# Substitutions in a minibinder against a Sphingobacterium putative acetyltransferase

Target, a putative acetyltransferase from Sphingobacterium: MEISIRKGILSELPQIKELFAGTITSVCQTDYNAEQLEAWKSSISNTERWNNLIKNQYFIVAEIDKEIVGFASLDHGNYIDMLYVHKDFQRQGIAQRLYDHLEHKSKYSNMESLTADVSKTAKPFFERNGFTTIARQVQVRSAVEIVNYKMQKTF

Starting binder: MSRDARELLREAREYQVLVEAEGSPVAADQLAFRAKRRLRRRLPGLPAIEFGELFREVFPGHI

Backbone model:
């Protein structure tokens, strides 16, 4: 099956949010407890944030047979805000294709590095792509603590 | 560190206290995003990349 990458559009937000929630529930549960997963998923109700992602970031989707199977976003050319692959399409090279587009965009914009705040689940993927951990971080939302990792790749 | 950068960190930390105390995960996320937008508007002289980096020192993650 051929993977195609293109810019996402605002009308696709319902599908994108469904993919986001499904991946968190299905893929991240070995690394996060139910309370943490629910807090992470709570952002789907933040319509302003999701509109901002599509309108003001480099926001891309991966398609197979006209189905959205992943998405990613790059803020100001140097910060990876989102990178998600549909729960049923894991391990098919989709994350790598999305990441390669983000890296290309960053280099084309003359940035010196990429940074991201990376989940425990995604950490190995970023390590394989040449990122190193700068800091272990605790994100707190409504008294729920979620660990992530500030990671960086210098070109 | 510039005056605007210090102001950003100081104000963001004030918002961090409110976000951490919020009783609903949905409301906490919305409050953090509103804080980001409000601070962006109040500090227009702070370069966008520096703003993002400093804001994420206080709110690590996807705000």
């Amino acid at each position: 099956m051929e993977i195609s990458i293109r810019k996402g559009i605002l009308s696709e937000l319902p599908q994108i949010k469904e993919l986001f929630a499904g991946t968190i529930t299905s893929v991240c549960q070995t690394d996060y407890n139910a309370e943490q997963l629910e807090a992470w998923k709570s952002s789907i109700s933040n319509t302003e944030r999701w509109n901002n992602l599509i309108k003001n970031q480099y926001f891309i989707v991966a398609e197979i047979d006209k189905e959205i199977v992943g998405f990613a976003s790059l803020d100001h050319g140097n910060y990876i805000d989102m990178l998600y692959v549909h729960k049923d399409f894991q391990r098919q090279g989709i994350a790598q294709r999305l990441y390669d587009h983000l890296e290309h965009k960053s280099k084309y914009s003359n940035m010196e590095s990429l940074t991201a705040d990376v989940s425990k689940t995604a950490k190995p993927f970023f390590e394989r792509n040449g990122f190193t951990t700068i800091a272990r971080q605790v994100q707190v939302r409504s008294a729920v603590e979620i660990v992530n990792y500030k990671m960086q790749k210098t070109f | 560190m510039s005056r605007d950068a210090r102001e950003l960190l100081r104000e963001a930390r004030e918002y961090q206290v409110l976000v951490e105390a919020e009783g609903s995960p949905v409301a906490a996320d919305q409050l953090a995003f509103r804080a980001k937008r409000r601070l962006r508007r109040r500090l227009p002289g702070l370069p966008a990349i520096e703003f993002g980096e400093l804001f994420r020192e206080v709110f690590p993650g996807h705000i």

All structures and binding outcomes described here come from computation, and none has been measured.

## The C-terminal loop and helix 2

The sequence containing P60K is predicted to bind far more loosely than the starting design. In the binder's C-terminal loop, P60 rests against target Q137 and Q139, with a backbone hydrogen bond to Q139. The mutant has no reliable pose, so why lysine suits this strand poorly is unclear.

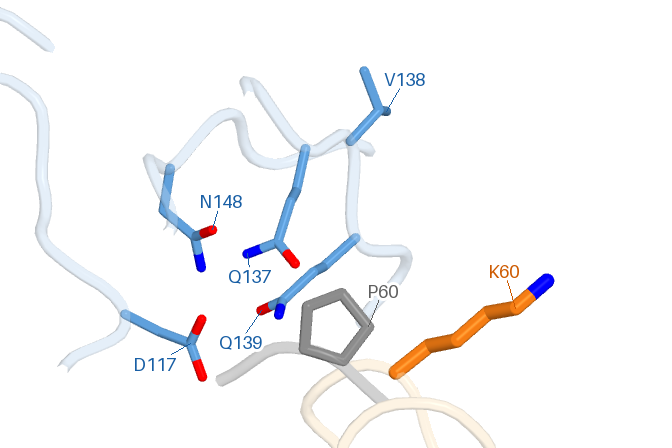
P60K near target Q137 and Q139, with the old side chain gray, the new one orange and target residues blue. The close-ups each come from a single predicted structure, whose polar contacts are dashed; some don't hold up in repeat predictions, and the text doesn't count them.

With R37P, the predicted hold on the target is far looser. Binder R37, in helix 2, forms a salt bridge with target E48. Proline removes the charge and probably distorts the helix, and no convincing complex emerges.

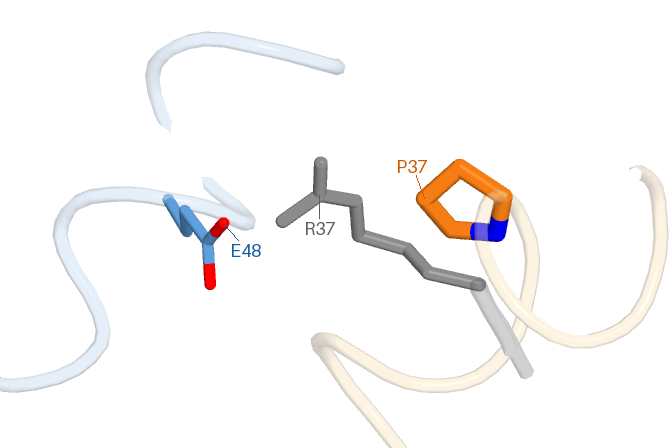
R37P laid onto the earlier pose, beside target E48.

Mutant V19A+V26A shows a large loss of predicted affinity. Binder V19, in helix 1, only grazes target V140, R141 and S142, while V26, in helix 2, lies against target S42 and S45. Both substitutions remove hydrophobic bulk, but the mutant's placement is uncertain and their effects cannot be separated.

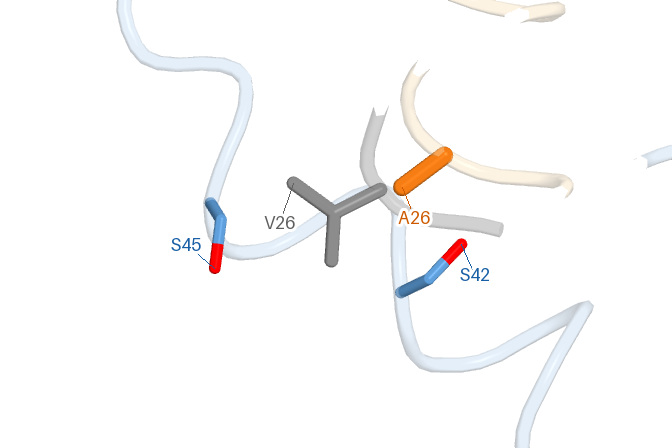
V26A laid onto the earlier pose, beside target S42 and S45.

The sequence containing V19A+F33Y is predicted to bind far more loosely. Binder F33, in helix 2, lies against target E48, R49 and N52. Tyrosine adds a hydroxyl to that ring, but no dependable pose shows where it goes. Suspicion falls on V19A, which the previous mutant shares.

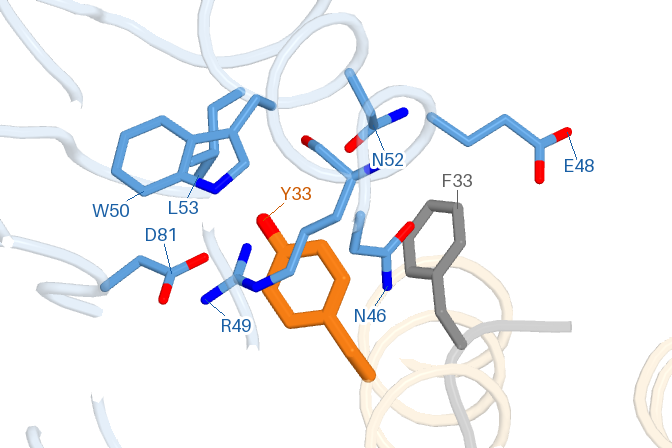
F33Y laid onto the earlier pose, near target E48, R49 and N52.

With G23N+Q30T, the modelled hold is far looser. Binder G23, in the loop before helix 2, makes a backbone hydrogen bond to target S142, and binder Q30 touches target N46. No clear binding mode remains. Asparagine may strain a turn that suits glycine, or the branched threonine may weaken helix 2.

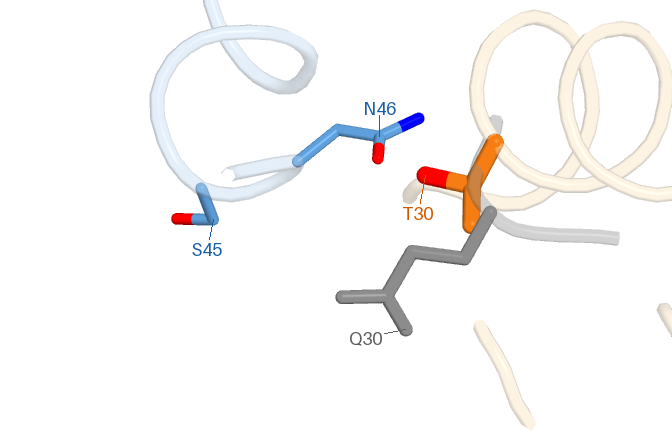
Q30T laid onto the earlier pose, beside target S45 and N46.

## The three binder helices

Mutant R56E shows a large loss of predicted affinity. Binder R56, in helix 3, leans on target Y79, whereas the mutant cannot be placed reliably. A long, positive side chain plausibly suits this aromatic ring better than a shorter, negative one. The starting sequence remains the best design so far.

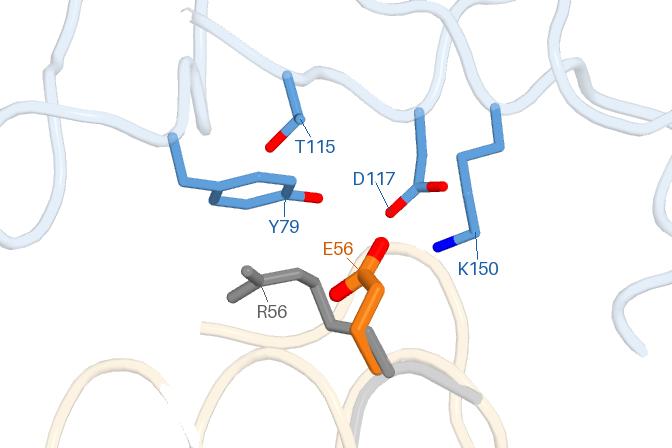
R56E laid onto the earlier pose, near target Y79 and D117.

The sequence containing V26A+F33Y is predicted to bind far more tightly, and it becomes the best design so far. Binder A26 only brushes target S42 and S45, where valine sat closely. Binder Y33 keeps the ring against target E48 and R49 but trades N52 for N46, and binder I49 gains contact with target N78.

Tyrosine may suit this polar patch, and alanine may favor the helix or relieve crowding, but neither can be credited alone. Since each fares badly alongside V19A, binder V19 probably matters, perhaps by supporting the fold.

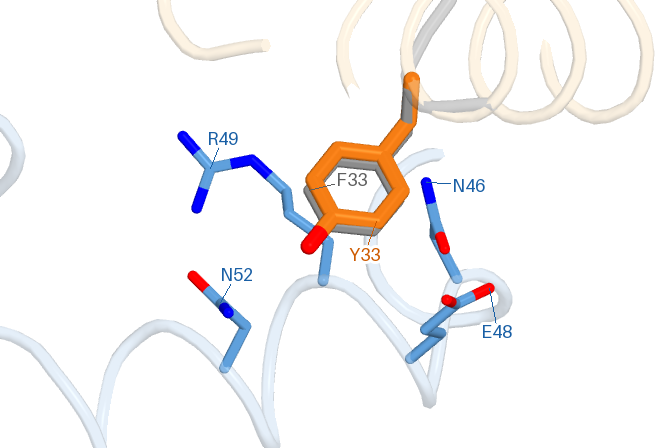
F33Y beside target N46, E48, R49 and N52.

With E11L added to that design, the predicted hold is tighter. Position 11, in binder helix 1, makes no lasting target contact as either glutamate or leucine, so contacts do not explain the gain. Leucine may stabilize the binder itself. The best design so far now carries E11L+V26A+F33Y.

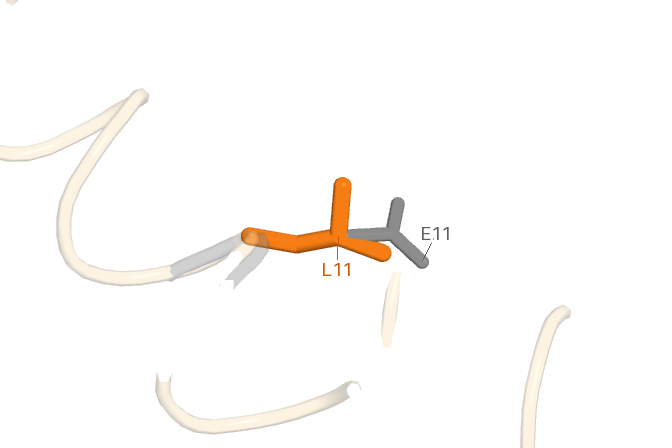
E11L, with no target residue close enough to be drawn.

Mutant R56V shows a large loss of predicted affinity against this new background. The binder's arginine lies against target Y79, while the valine mutant finds no dependable pose. Valine is probably too short to replace that contact, and it also lacks the positive charge.

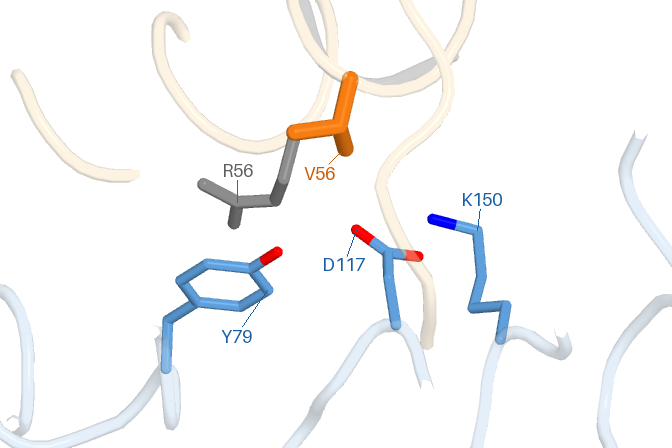
R56V laid onto the earlier pose, near target Y79 and D117.

The sequence containing Y33W+R56P is predicted to bind far more loosely. Tryptophan enlarges the binder ring that meets target N46, E48 and R49, while proline removes the side chain facing target Y79 and may kink helix 3. The bound arrangement is uncertain, and either substitution could be responsible.

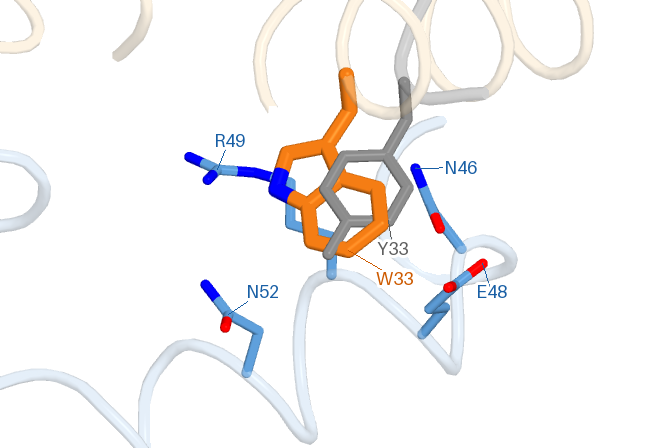
Y33W beside target N46, E48, R49 and N52.

## Helix 2 and the contacts on either side

With H62L, the modelled hold is neither tighter nor looser. In the binder's C-terminal loop, H62 hydrogen bonds to target D81 and to the backbones of D81 and D117. Leucine gives up those bonds, keeps the backbone bond to target R49 and settles against target W40, while binder Y33 loses contact with target N46. The new hydrophobic contact may offset the polar losses. H62 is retained.

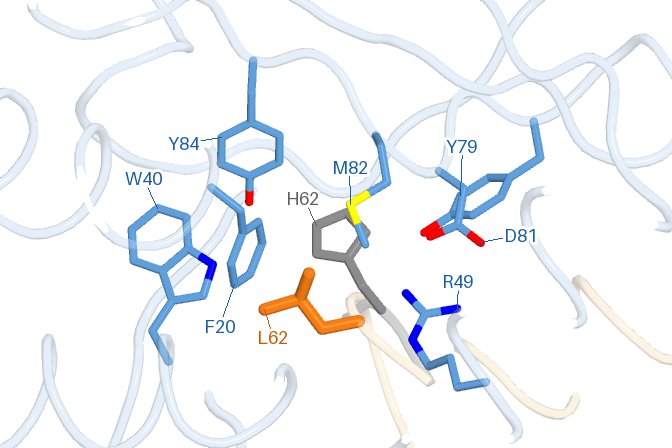
H62L near target W40, R49 and D81.

Mutant A26H+Y33H shows a large loss of predicted affinity. Histidine at binder position 26 may crowd target S42 and S45, which alanine only skims. At position 33 it offers target N46, E48 and R49 a smaller ring than tyrosine. No trustworthy pose is available to distinguish these explanations.

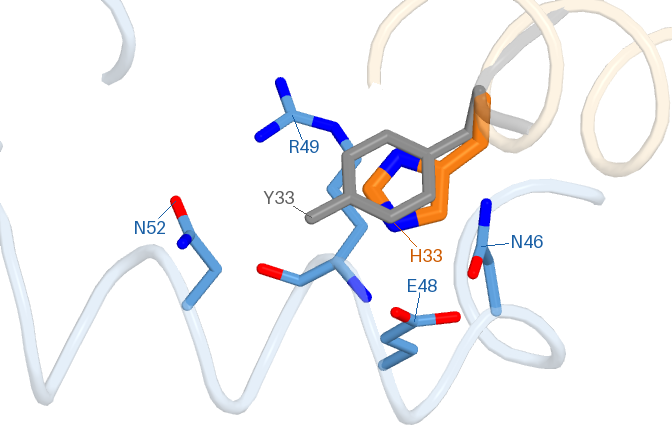
Y33H laid onto the earlier pose, near target N46, E48 and R49.

The sequence containing E20L is predicted to bind about as tightly as the best design so far. Both side chains reach from binder helix 1 to target V140, suggesting that this contact relies on carbon atoms more than charge. Binder S24 loses its backbone hydrogen bond to target S142, and the substitution is not carried forward.

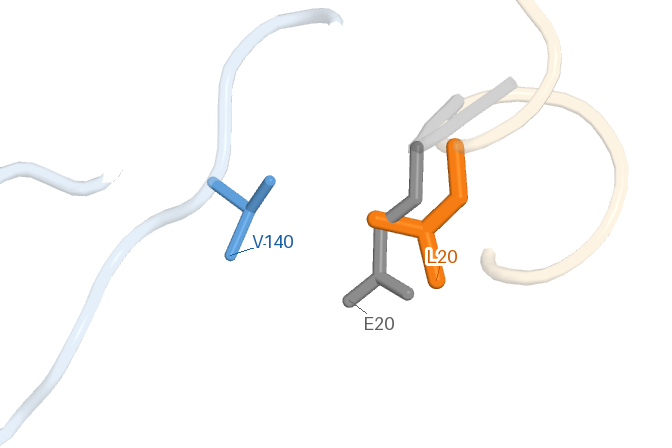
E20L beside target V140.

With R37H+P60S, the predicted hold is looser. Binder H37 lacks the salt bridge to target E48 and hardly reaches N52. Binder S60 still meets target Q137 but loses both proline's packing and its backbone bond with Q139. Elsewhere, binder E20 gains a backbone bond to target A143, and binder Q30 loses its hydrogen bond to target S45. The losses apparently outweigh the gain, though each substitution's share is unknown.

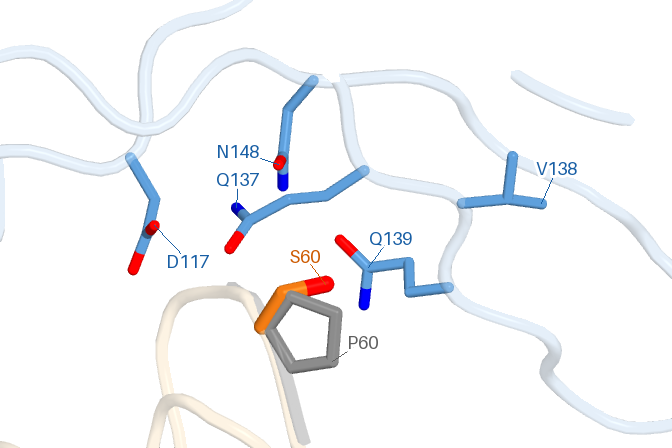
P60S near target Q137 and Q139.

Mutant D29L+R56H shows a large loss of predicted affinity. Binder D29, in helix 2, touches target S43, hydrogen bonds to N46 and forms a salt bridge with R141. Leucine can make neither polar interaction, and histidine may fall short of target Y79. Either could explain the lack of a well-defined complex.

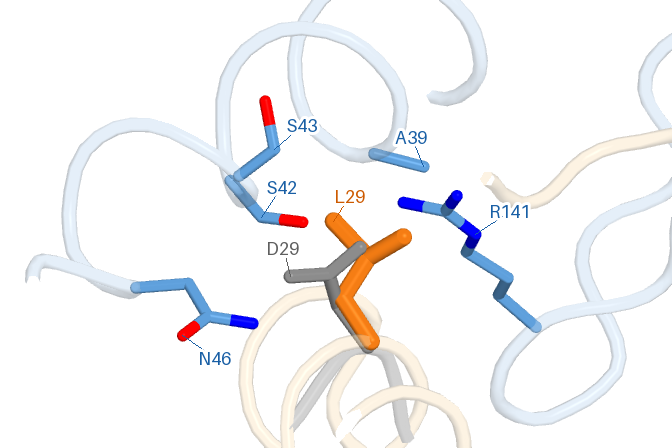
D29L laid onto the earlier pose, near target S43, N46 and R141.

The sequence containing P60Q is predicted to bind with about unchanged tightness. Binder Q60 keeps contact with target Q137, exchanges Q139 for V138, and hydrogen bonds to the V138 backbone and, through its own backbone, to N148. Binder E20 and F59 gain backbone bonds to target A143 and Q139, respectively, and binder R56 gains a salt bridge with target D117. However, binder G61 and H62 between them lose bonds to target D117, R49 and the D81 backbone. The exchange appears even, and P60 stays.

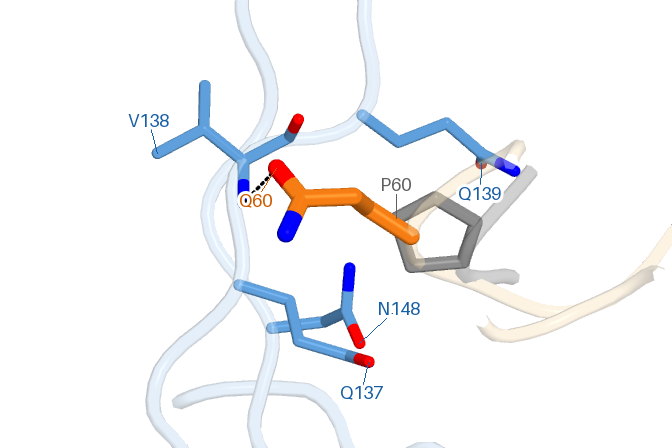
P60Q beside target Q137, V138, Q139 and N148.

With D29N, the computed hold is essentially the same. Binder N29 replaces aspartate's contacts, including the salt bridge, with hydrogen bonds to target S42 and R141. Binder I63 gains a backbone bond to target R49, while binder Q30 and Y33 lose their respective links to target S45 and N46. A neutral polar group seems sufficient here, although D29 is kept.

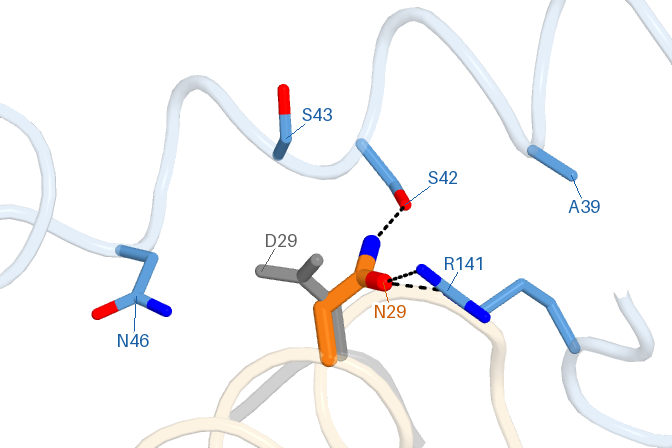
D29N near target S42, N46 and R141.

Mutant P25N+R56A shows a large loss of predicted affinity. Binder P25, at the start of helix 2, nestles against target A39 and S142 and makes a backbone bond to S42. The mutant has no credible pose. Losing proline's rigid ring may contribute, but R56E and R56V suggest that removing the arginine could be enough.

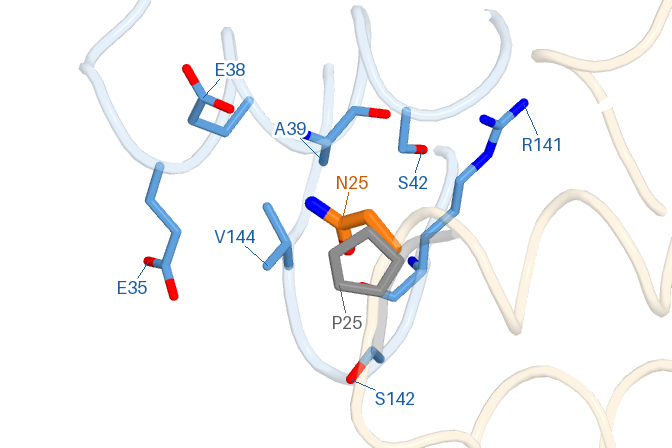
P25N laid onto the earlier pose, near target A39, S42 and S142.

## The whole interface

The best design overall is E11L+V26A+F33Y, which has a confidently modelled interface and is predicted to bind far more tightly than the start.

Its sequence is: MSRDARELLRLAREYQVLVEAEGSPAAADQLAYRAKRRLRRRLPGLPAIEFGELFREVFPGHI

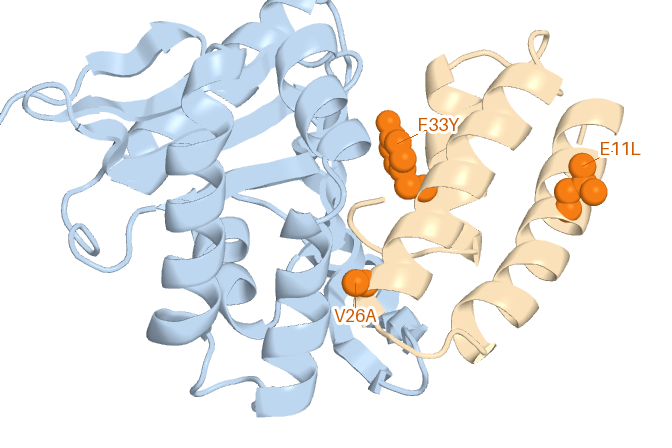
The final complex, with the target pale blue, the binder pale orange and side chains that differ from the start as orange spheres.

The predictions favor a binder whose helix 2 pairs a small A26, opposite target S42 and S45, with an aromatic Y33 against target N46, E48 and R49. Around this pair, the favored design keeps P25, Q30, a hydrogen-bonding aspartate or asparagine at position 29, and R37 facing target E48. The preceding binder loop offers its backbone to target S142. In helix 3, binder A48 and I49 cover the patch around target H76, and R56 lies against target Y79. Away from the target, leucine is preferred to glutamate at binder position 11.

There is latitude at binder positions 20 and 62, which each accept leucine, and at 60, which accepts glutamine, all without predicted gain. The predictions argue most directly against replacing R56, placing proline at 37 or placing lysine at 60. Paired substitutions also caution, less conclusively, against shrinking V19, replacing G23, enlarging position 26 to histidine, or exchanging Y33 for histidine or tryptophan.